# Nanobody mutations against a bacterial DUF2924 domain-containing protein

Target, the DUF2924 domain-containing protein: MHLRQSGDWIAKGVRFPAGTEFRAHHKGQTYLARVESGALVLNGKRYDSPSAAAVSITGSAVNGWRFWEGRLPGEASWKMIESLRRSVK

Starting nanobody (VHH, numbered sequentially): EVQLVESGGGLVRAGGSLRLSCAASLRTGNFGYYVMGWFRQDPGKEREFVAAIRIFDGSTSYPDSVKGRFTISKDNARNAVYLQMNNLKPEDTAVYYCAVDRDLVELSEEADYWGQGTQVTVSS

In silico complex, binder last:
């Protein structure tokens, strides 16, 4: 587990373990990203927030927490990542 | 990681002006994806939002208490934002804190990084 601590990404109090997957749909295309080496990686580029990654796709300001769905390692379903910020509901 | 350096505070007479500066020092990340701005706090009170600018598109936000008197601007080349404060009133006296959020939605009390604060005192 020692090696896995450096691979997790923490954003806005939410812990995304290494290997967490992200999915978004925009203008008929599906985009996939994942946590690698402590960051959200999309198309080989690192982003330090979901919104920065989303803007790279859309070209306009968007709320990345309402743009991306996430799936944590070992989970079967996708969730809008904004719901994880209020994981206590 | 981001470090913030504030400057420009001081003592000014009511009706006067001050300009606050906040420069961001980045090890990683991209200044263009940040929201930056200012909060202020009177002793014994909660912090109050003052101004924010979204670096990506330059859009700004102000509460009614300062709208029309304060203007936030950015300098992408210097990774900095500025708060021009005009027609200052004694009730503007506070410690002003620079803040930055790496998520470009809006600036809030949950901002990722905060400055140490700069005192603004408005005398009558």
């Amino acid at each position: 587990m020692h090696l896995r601590q450096s691979g997790d990404w923490i954003a806005k109090g939410v812990r995304f373990p290494a290997g967490t997957e992200f999915r978004a749909h925009h203008k008929g295309q599906t985009y996939l990203a994942r946590v690698e080496s402590g960051a959200l990686v999309l198309n080989g580029k690192r982003y330090d927030s979901p919104s920065a990654a989303a803007v790279s796709i859309t070209g306009s300001a968007v709320n990345g927490w309402r743009f991306w769905e996430g799936r944590l390692p070992g989970e079967a379903s996708w969730k809008m990542i904004e719901s994880l910020r209020r994981s206590v509901k | 990681e981001v470090q913030l350096v504030e400057s420009g505070g001081g003592l000014v007479r009511a009706g006067g002006s001050l300009r606050l500066s906040c420069a961001a020092s980045l090890r990683t990340g991209n200044f263009g994806y940040y929201v930056m701005g200012w909060f202020r706090q009177d002793p014994g009170k909660e912090r109050e939002f003052v101004a924010a600018i979204r670096i990506f598109d330059g859009s700004t936000s102000y509460p009614d208490s300062v709208k029309g008197r304060f203007t936030i601007s950015k300098d992408n080349a210097r990774n900095a934002v500025y708060l021009q404060m005009n027609n200052l009133k004694p009730e503007d006296t506070a410690v002003y804190y620079c803040a930055v959020d790496r998520d470009l939605v809006e600036l809030s009390e949950e901002a990722d990084y905060w400055g140490q604060g700069t005192q603004v005192t408005v005398s009558s």

All structures and outcomes described here were predicted computationally, and none was measured by experiment.

## D112N

The CDR3 mutation D112N reduced predicted binding relative to the starting design, which remained the template. D112 had formed a salt bridge with target K12, and the mutant could not be placed reliably on the target. Asparagine retains the shape of aspartate without its charge, suggesting that this template depended on the ion pair.

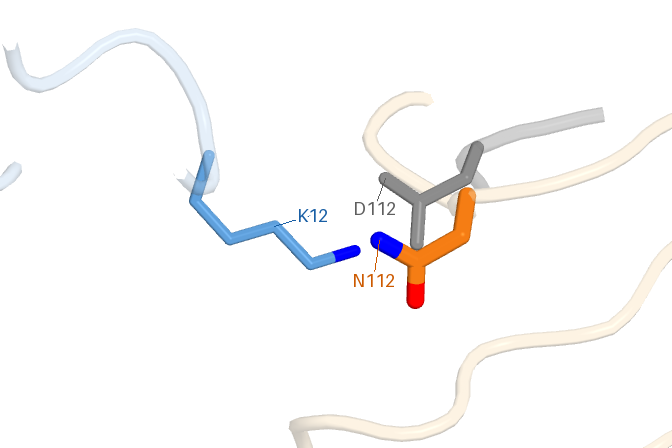
D112N beside target K12, with the old side chain in gray, the new one in orange and target residues in blue. Only one of the repeated predictions is pictured each time, with dashes for its possible hydrogen bonds; the text counts only contacts that most of the models share.

## D57V

D57V, in CDR2, came out behind in the prediction and was dropped. D57 had only grazed target A61, yet the mutant had no well-defined binding mode. So marginal a contact did not explain the loss.

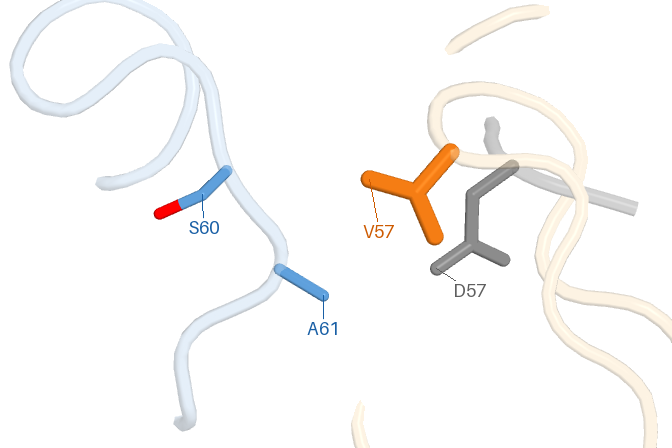
D57V with target S60 and A61.

## R102G

The modelled interaction got weaker with R102G in CDR3, and the template was kept. R102 had rested against target D48 and made a backbone hydrogen bond to target S49; the mutant's placement was uncertain. Glycine can still form backbone hydrogen bonds, so the likelier costs were a more flexible loop and the loss of a positive side chain beside an acidic residue.

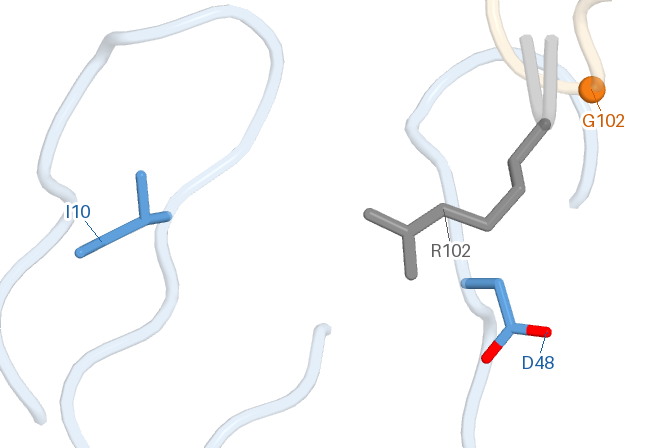
R102G with target I10 and D48.

## D112Q

Predicted binding was weaker for D112Q, which was not retained. The template's salt bridge to target K12 gave way to an unreliably positioned complex. Glutamine is longer than asparagine but equally neutral, so extra reach apparently did not replace the charge in this template.

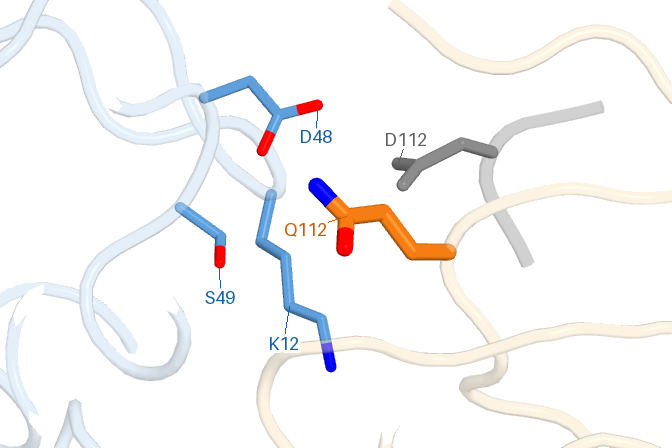
D112Q with target K12, D48 and S49.

## A111Q and D112P

The CDR3 double mutant A111Q/D112P came out far behind in the prediction and was discarded. A111 had made no consistent target contact, whereas D112 had paired with target K12, and no dependable arrangement emerged for the mutant. Proline may have distorted the loop as well as removing the charge, but its effect could not be separated from that of A111Q.

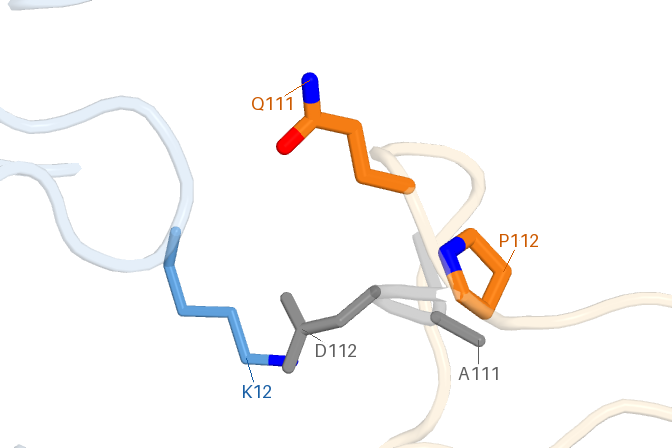
A111Q and D112P with target K12.

## L104V

L104V, in CDR3, left predicted binding essentially unchanged, and the template kept leucine. L104 had lain against target S51, V55 and A61, while the shorter valine reached only S51. The other two contacts therefore seemed dispensable when the side chain remained aliphatic.

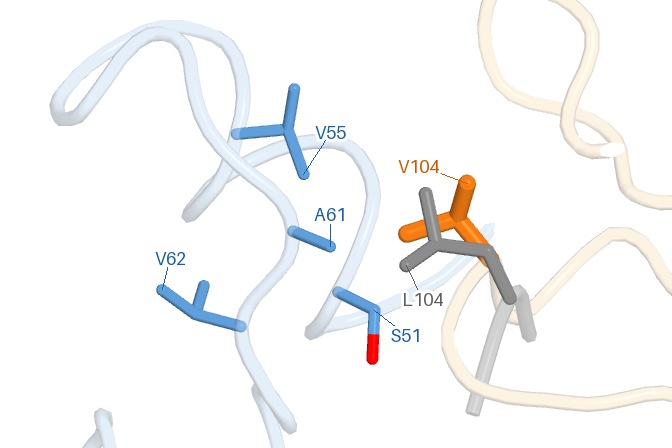
L104V with target S51, V55, A61 and V62.

## D101L and A111S

Together, D101L and A111S in CDR3 greatly reduced predicted binding, and neither was kept. D101 had formed a salt bridge with target K12, A111 had no regular partner, and the mutant's position was poorly defined. Placing a hydrophobic leucine beside the lysine's charge was a plausible cause, although neither mutation was tested alone.

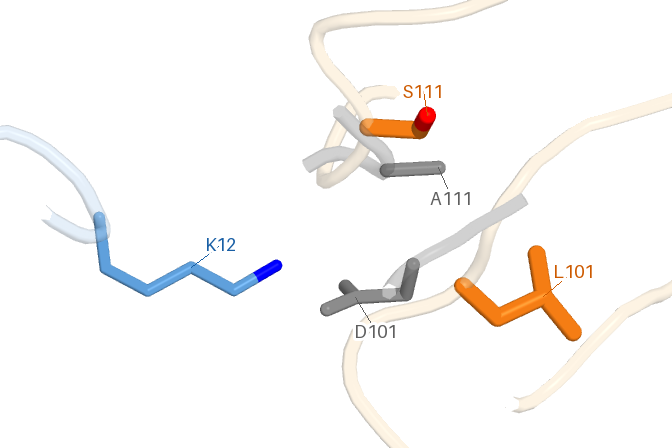
D101L and A111S with target K12, the mutant superimposed on the template's pose.

## Y33F

The CDR1 mutant Y33F came out about level in the prediction and was not adopted. Both rings contacted target A52 and V55, and in the mutant, binder D103 also packed against target W65. The tyrosine hydroxyl appeared to add little at this small hydrophobic patch.

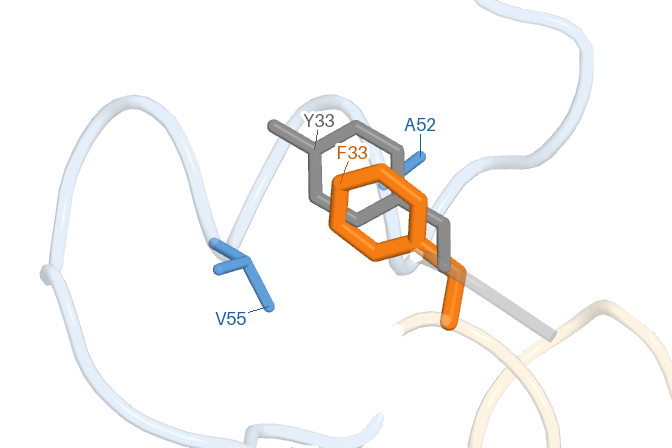
Y33F with target A52 and V55.

## R54F

R54F, in CDR2, weakened the modelled interaction and was set aside. R54 had leaned on target A61, whereas the mutant lacked a trustworthy docked position. Although phenylalanine might seem a suitable neighbor for alanine, the flexibility or polar end of arginine may have mattered more.

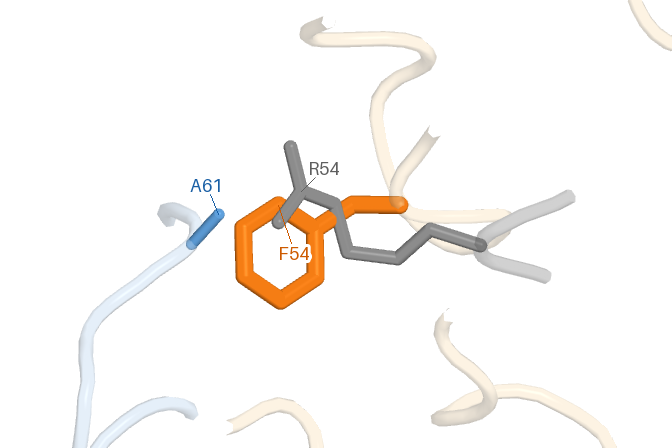
R54F with target A61.

## R54W

With R54W, predicted binding was also reduced, so arginine stayed. Again, no reliable interface replaced the one in which R54 met target A61. The two aromatic mutants together suggested that a rigid, bulky ring suited this position poorly.

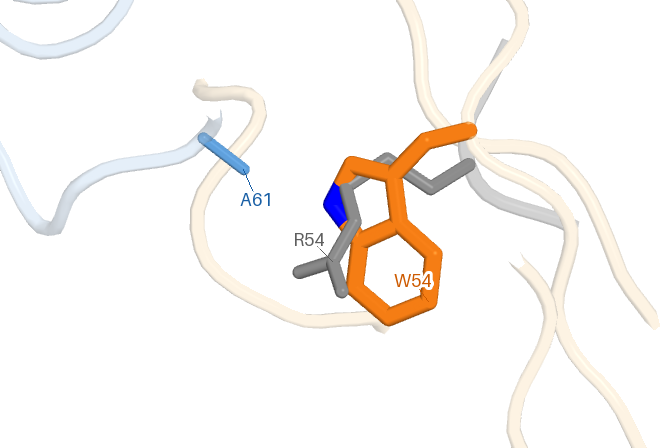
R54W with target A61.

## G29Y and V105Y

Combining G29Y in CDR1 with V105Y in CDR3 improved predicted binding, and this mutant became the template. G29 had brushed target D48, while Y29 had no persistent contact; Y105 lay against target N63, as valine had. Elsewhere, binder N30 gained packing against target Y47 and D48 and a hydrogen bond to the D48 backbone, while binder F56 lost its contact with target S60. The benefit may have come from a repositioned CDR1, but it could not be assigned to either mutation.

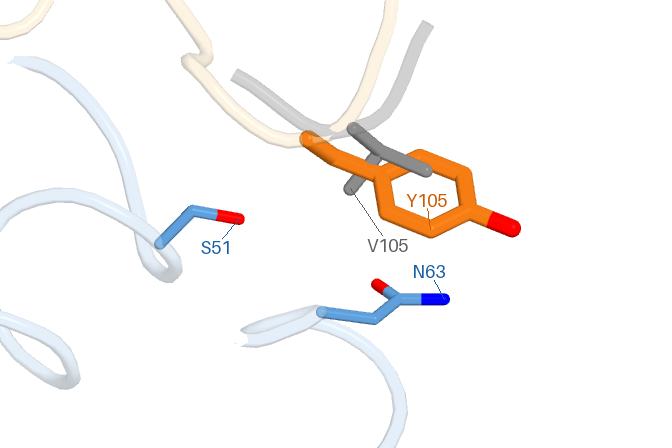
V105Y with target S51 and N63.

## L104E

L104E came out behind the new template in the prediction and was not carried forward. Leucine's contacts with target S51, V55 and A61 were exchanged for a salt bridge to target R85. Because valine had been tolerated earlier with less packing, the likelier problem was a charge at a largely nonpolar site, which the new ion pair did not offset.

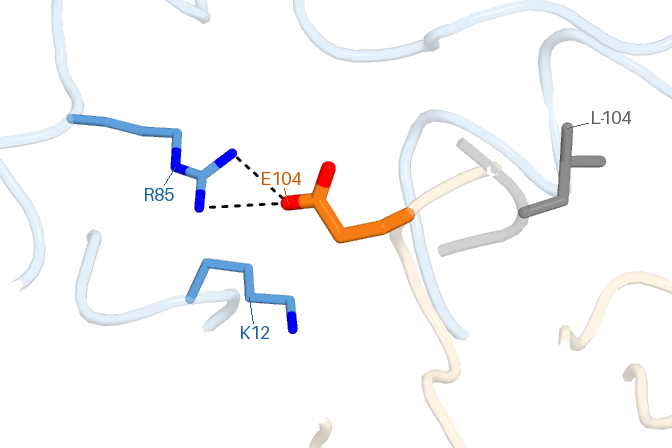
L104E with target K12 and R85, the template superimposed on the mutant's pose.

## D112N on the G29Y/V105Y template

On this template, D112N made predicted binding much stronger and was carried forward. D112 now only skimmed target K12, as did N112, so there was no longer a salt bridge to lose. That may explain why the earlier penalty disappeared, but the contacts did not account for the large gain. One possibility was that a poorly paired negative charge had become a liability in an already acidic CDR3.

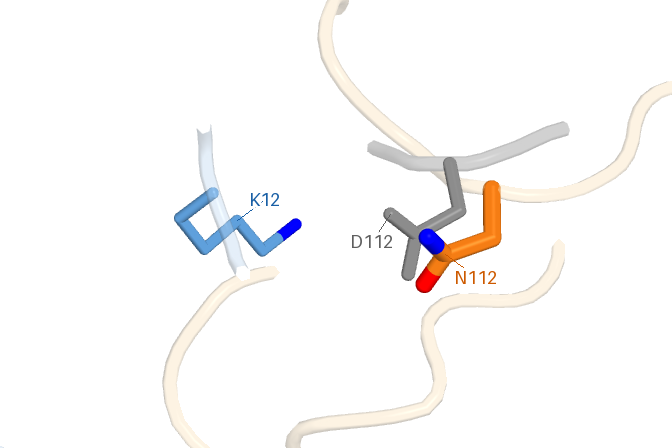
D112N with target K12.

## Y33R and E106H

The modelled interaction got much weaker when Y33R in CDR1 was combined with E106H in CDR3, and the template stood. Y33 had covered target Y47, A52 and V55, and E106 had formed a salt bridge with target R85; the mutant could not be positioned with any certainty. Either a charge on the hydrophobic patch or the loss of the ion pair could have been responsible, as could both.

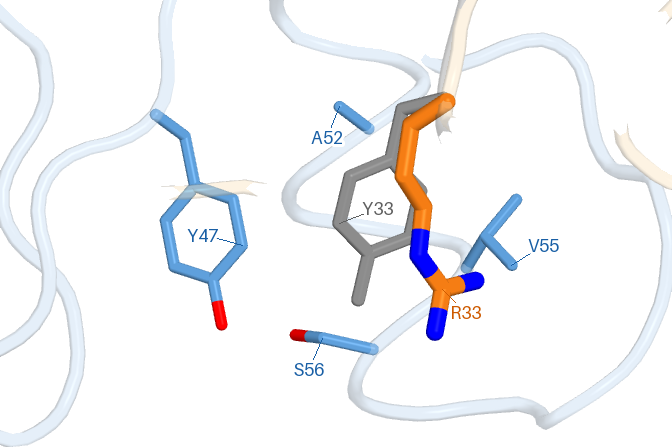
Y33R with target Y47, A52, V55 and S56.

## D103S

Predicted binding was sharply reduced by D103S in CDR3, which was rejected. D103 had sat against target S49 and hydrogen-bonded to target S51 and W65, whereas the mutant yielded no convincing complex. A carboxylate can accept bonds from a hydroxyl and an indole at once, and the shorter, neutral serine probably could not bridge the two.

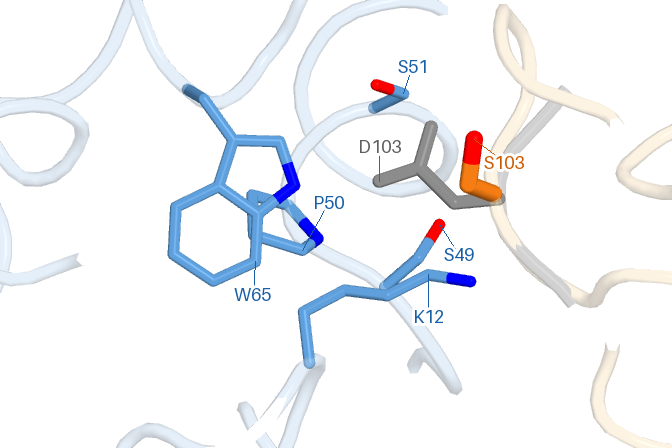
D103S with target K12, S49, P50, S51 and W65, the mutant superimposed on the template's pose.

## Y105F

Y105F came out ahead in the prediction and was incorporated into the template. Y105 had contacted target V62 and N63, and F105 extended this to target A61. Binder E106 also gained packing against target W65, while binder R54 lost its contact with target A61. Removing the hydroxyl may have let the ring settle closer to the nonpolar side chains of this target loop.

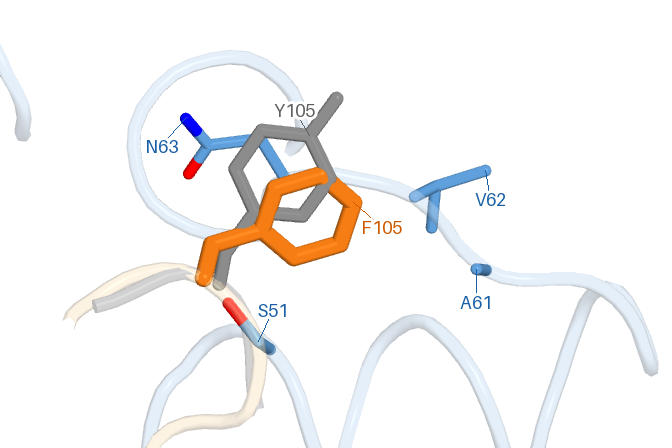
Y105F with target S51, A61, V62 and N63.

## Final design: G29Y, V105F and D112N

The best design overall carried G29Y, V105F and D112N. Its predicted binding was much stronger than that of the starting nanobody, and its interface was modelled with confidence.

Final sequence: EVQLVESGGGLVRAGGSLRLSCAASLRTYNFGYYVMGWFRQDPGKEREFVAAIRIFDGSTSYPDSVKGRFTISKDNARNAVYLQMNNLKPEDTAVYYCAVDRDLFELSEEANYWGQGTQVTVSS

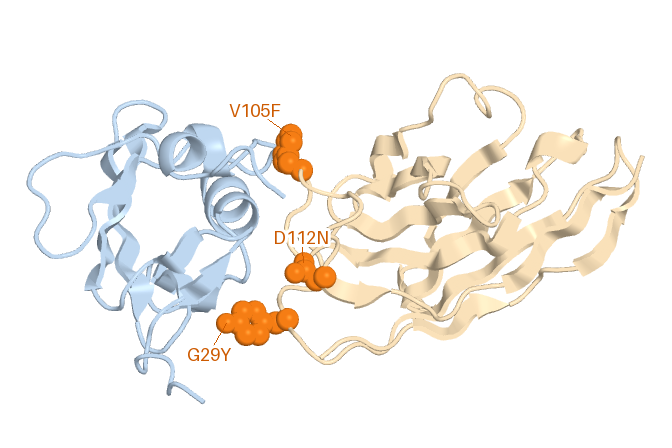
The whole final complex, with the target in pale blue, the binder in pale orange and side chains that differ from the start as orange spheres.

## What the predictions favored

The predictions favored a binder with acidic CDR3 residues where each had a definite partner: D103 with target S51 and W65, D101 with target K12, and E106 with target R85. The evidence was clearest for D103, the only one of these mutated alone. At binder position 112, aspartate was preferred while it formed a salt bridge, and asparagine once that bridge was absent.

Nonpolar target surfaces were matched by aromatic or aliphatic binder residues: tyrosine or phenylalanine at 33 against target A52 and V55, leucine or valine at 104, and phenylalanine at 105 against target A61, V62 and N63. In the final model, binder Y29, N30 and Y34 also hydrogen-bonded along target R46 to D48, and binder F56 covered target V55, G59 and S60, although none of these four was tested individually.

The predictions disfavored aromatic rings at binder position 54, valine at 57, glycine at 102, serine at 103 and glutamate at 104. They also strongly disfavored the double mutants A111Q/D112P, D101L/A111S and Y33R/E106H, each of which removed a salt-bridged acid alongside another change.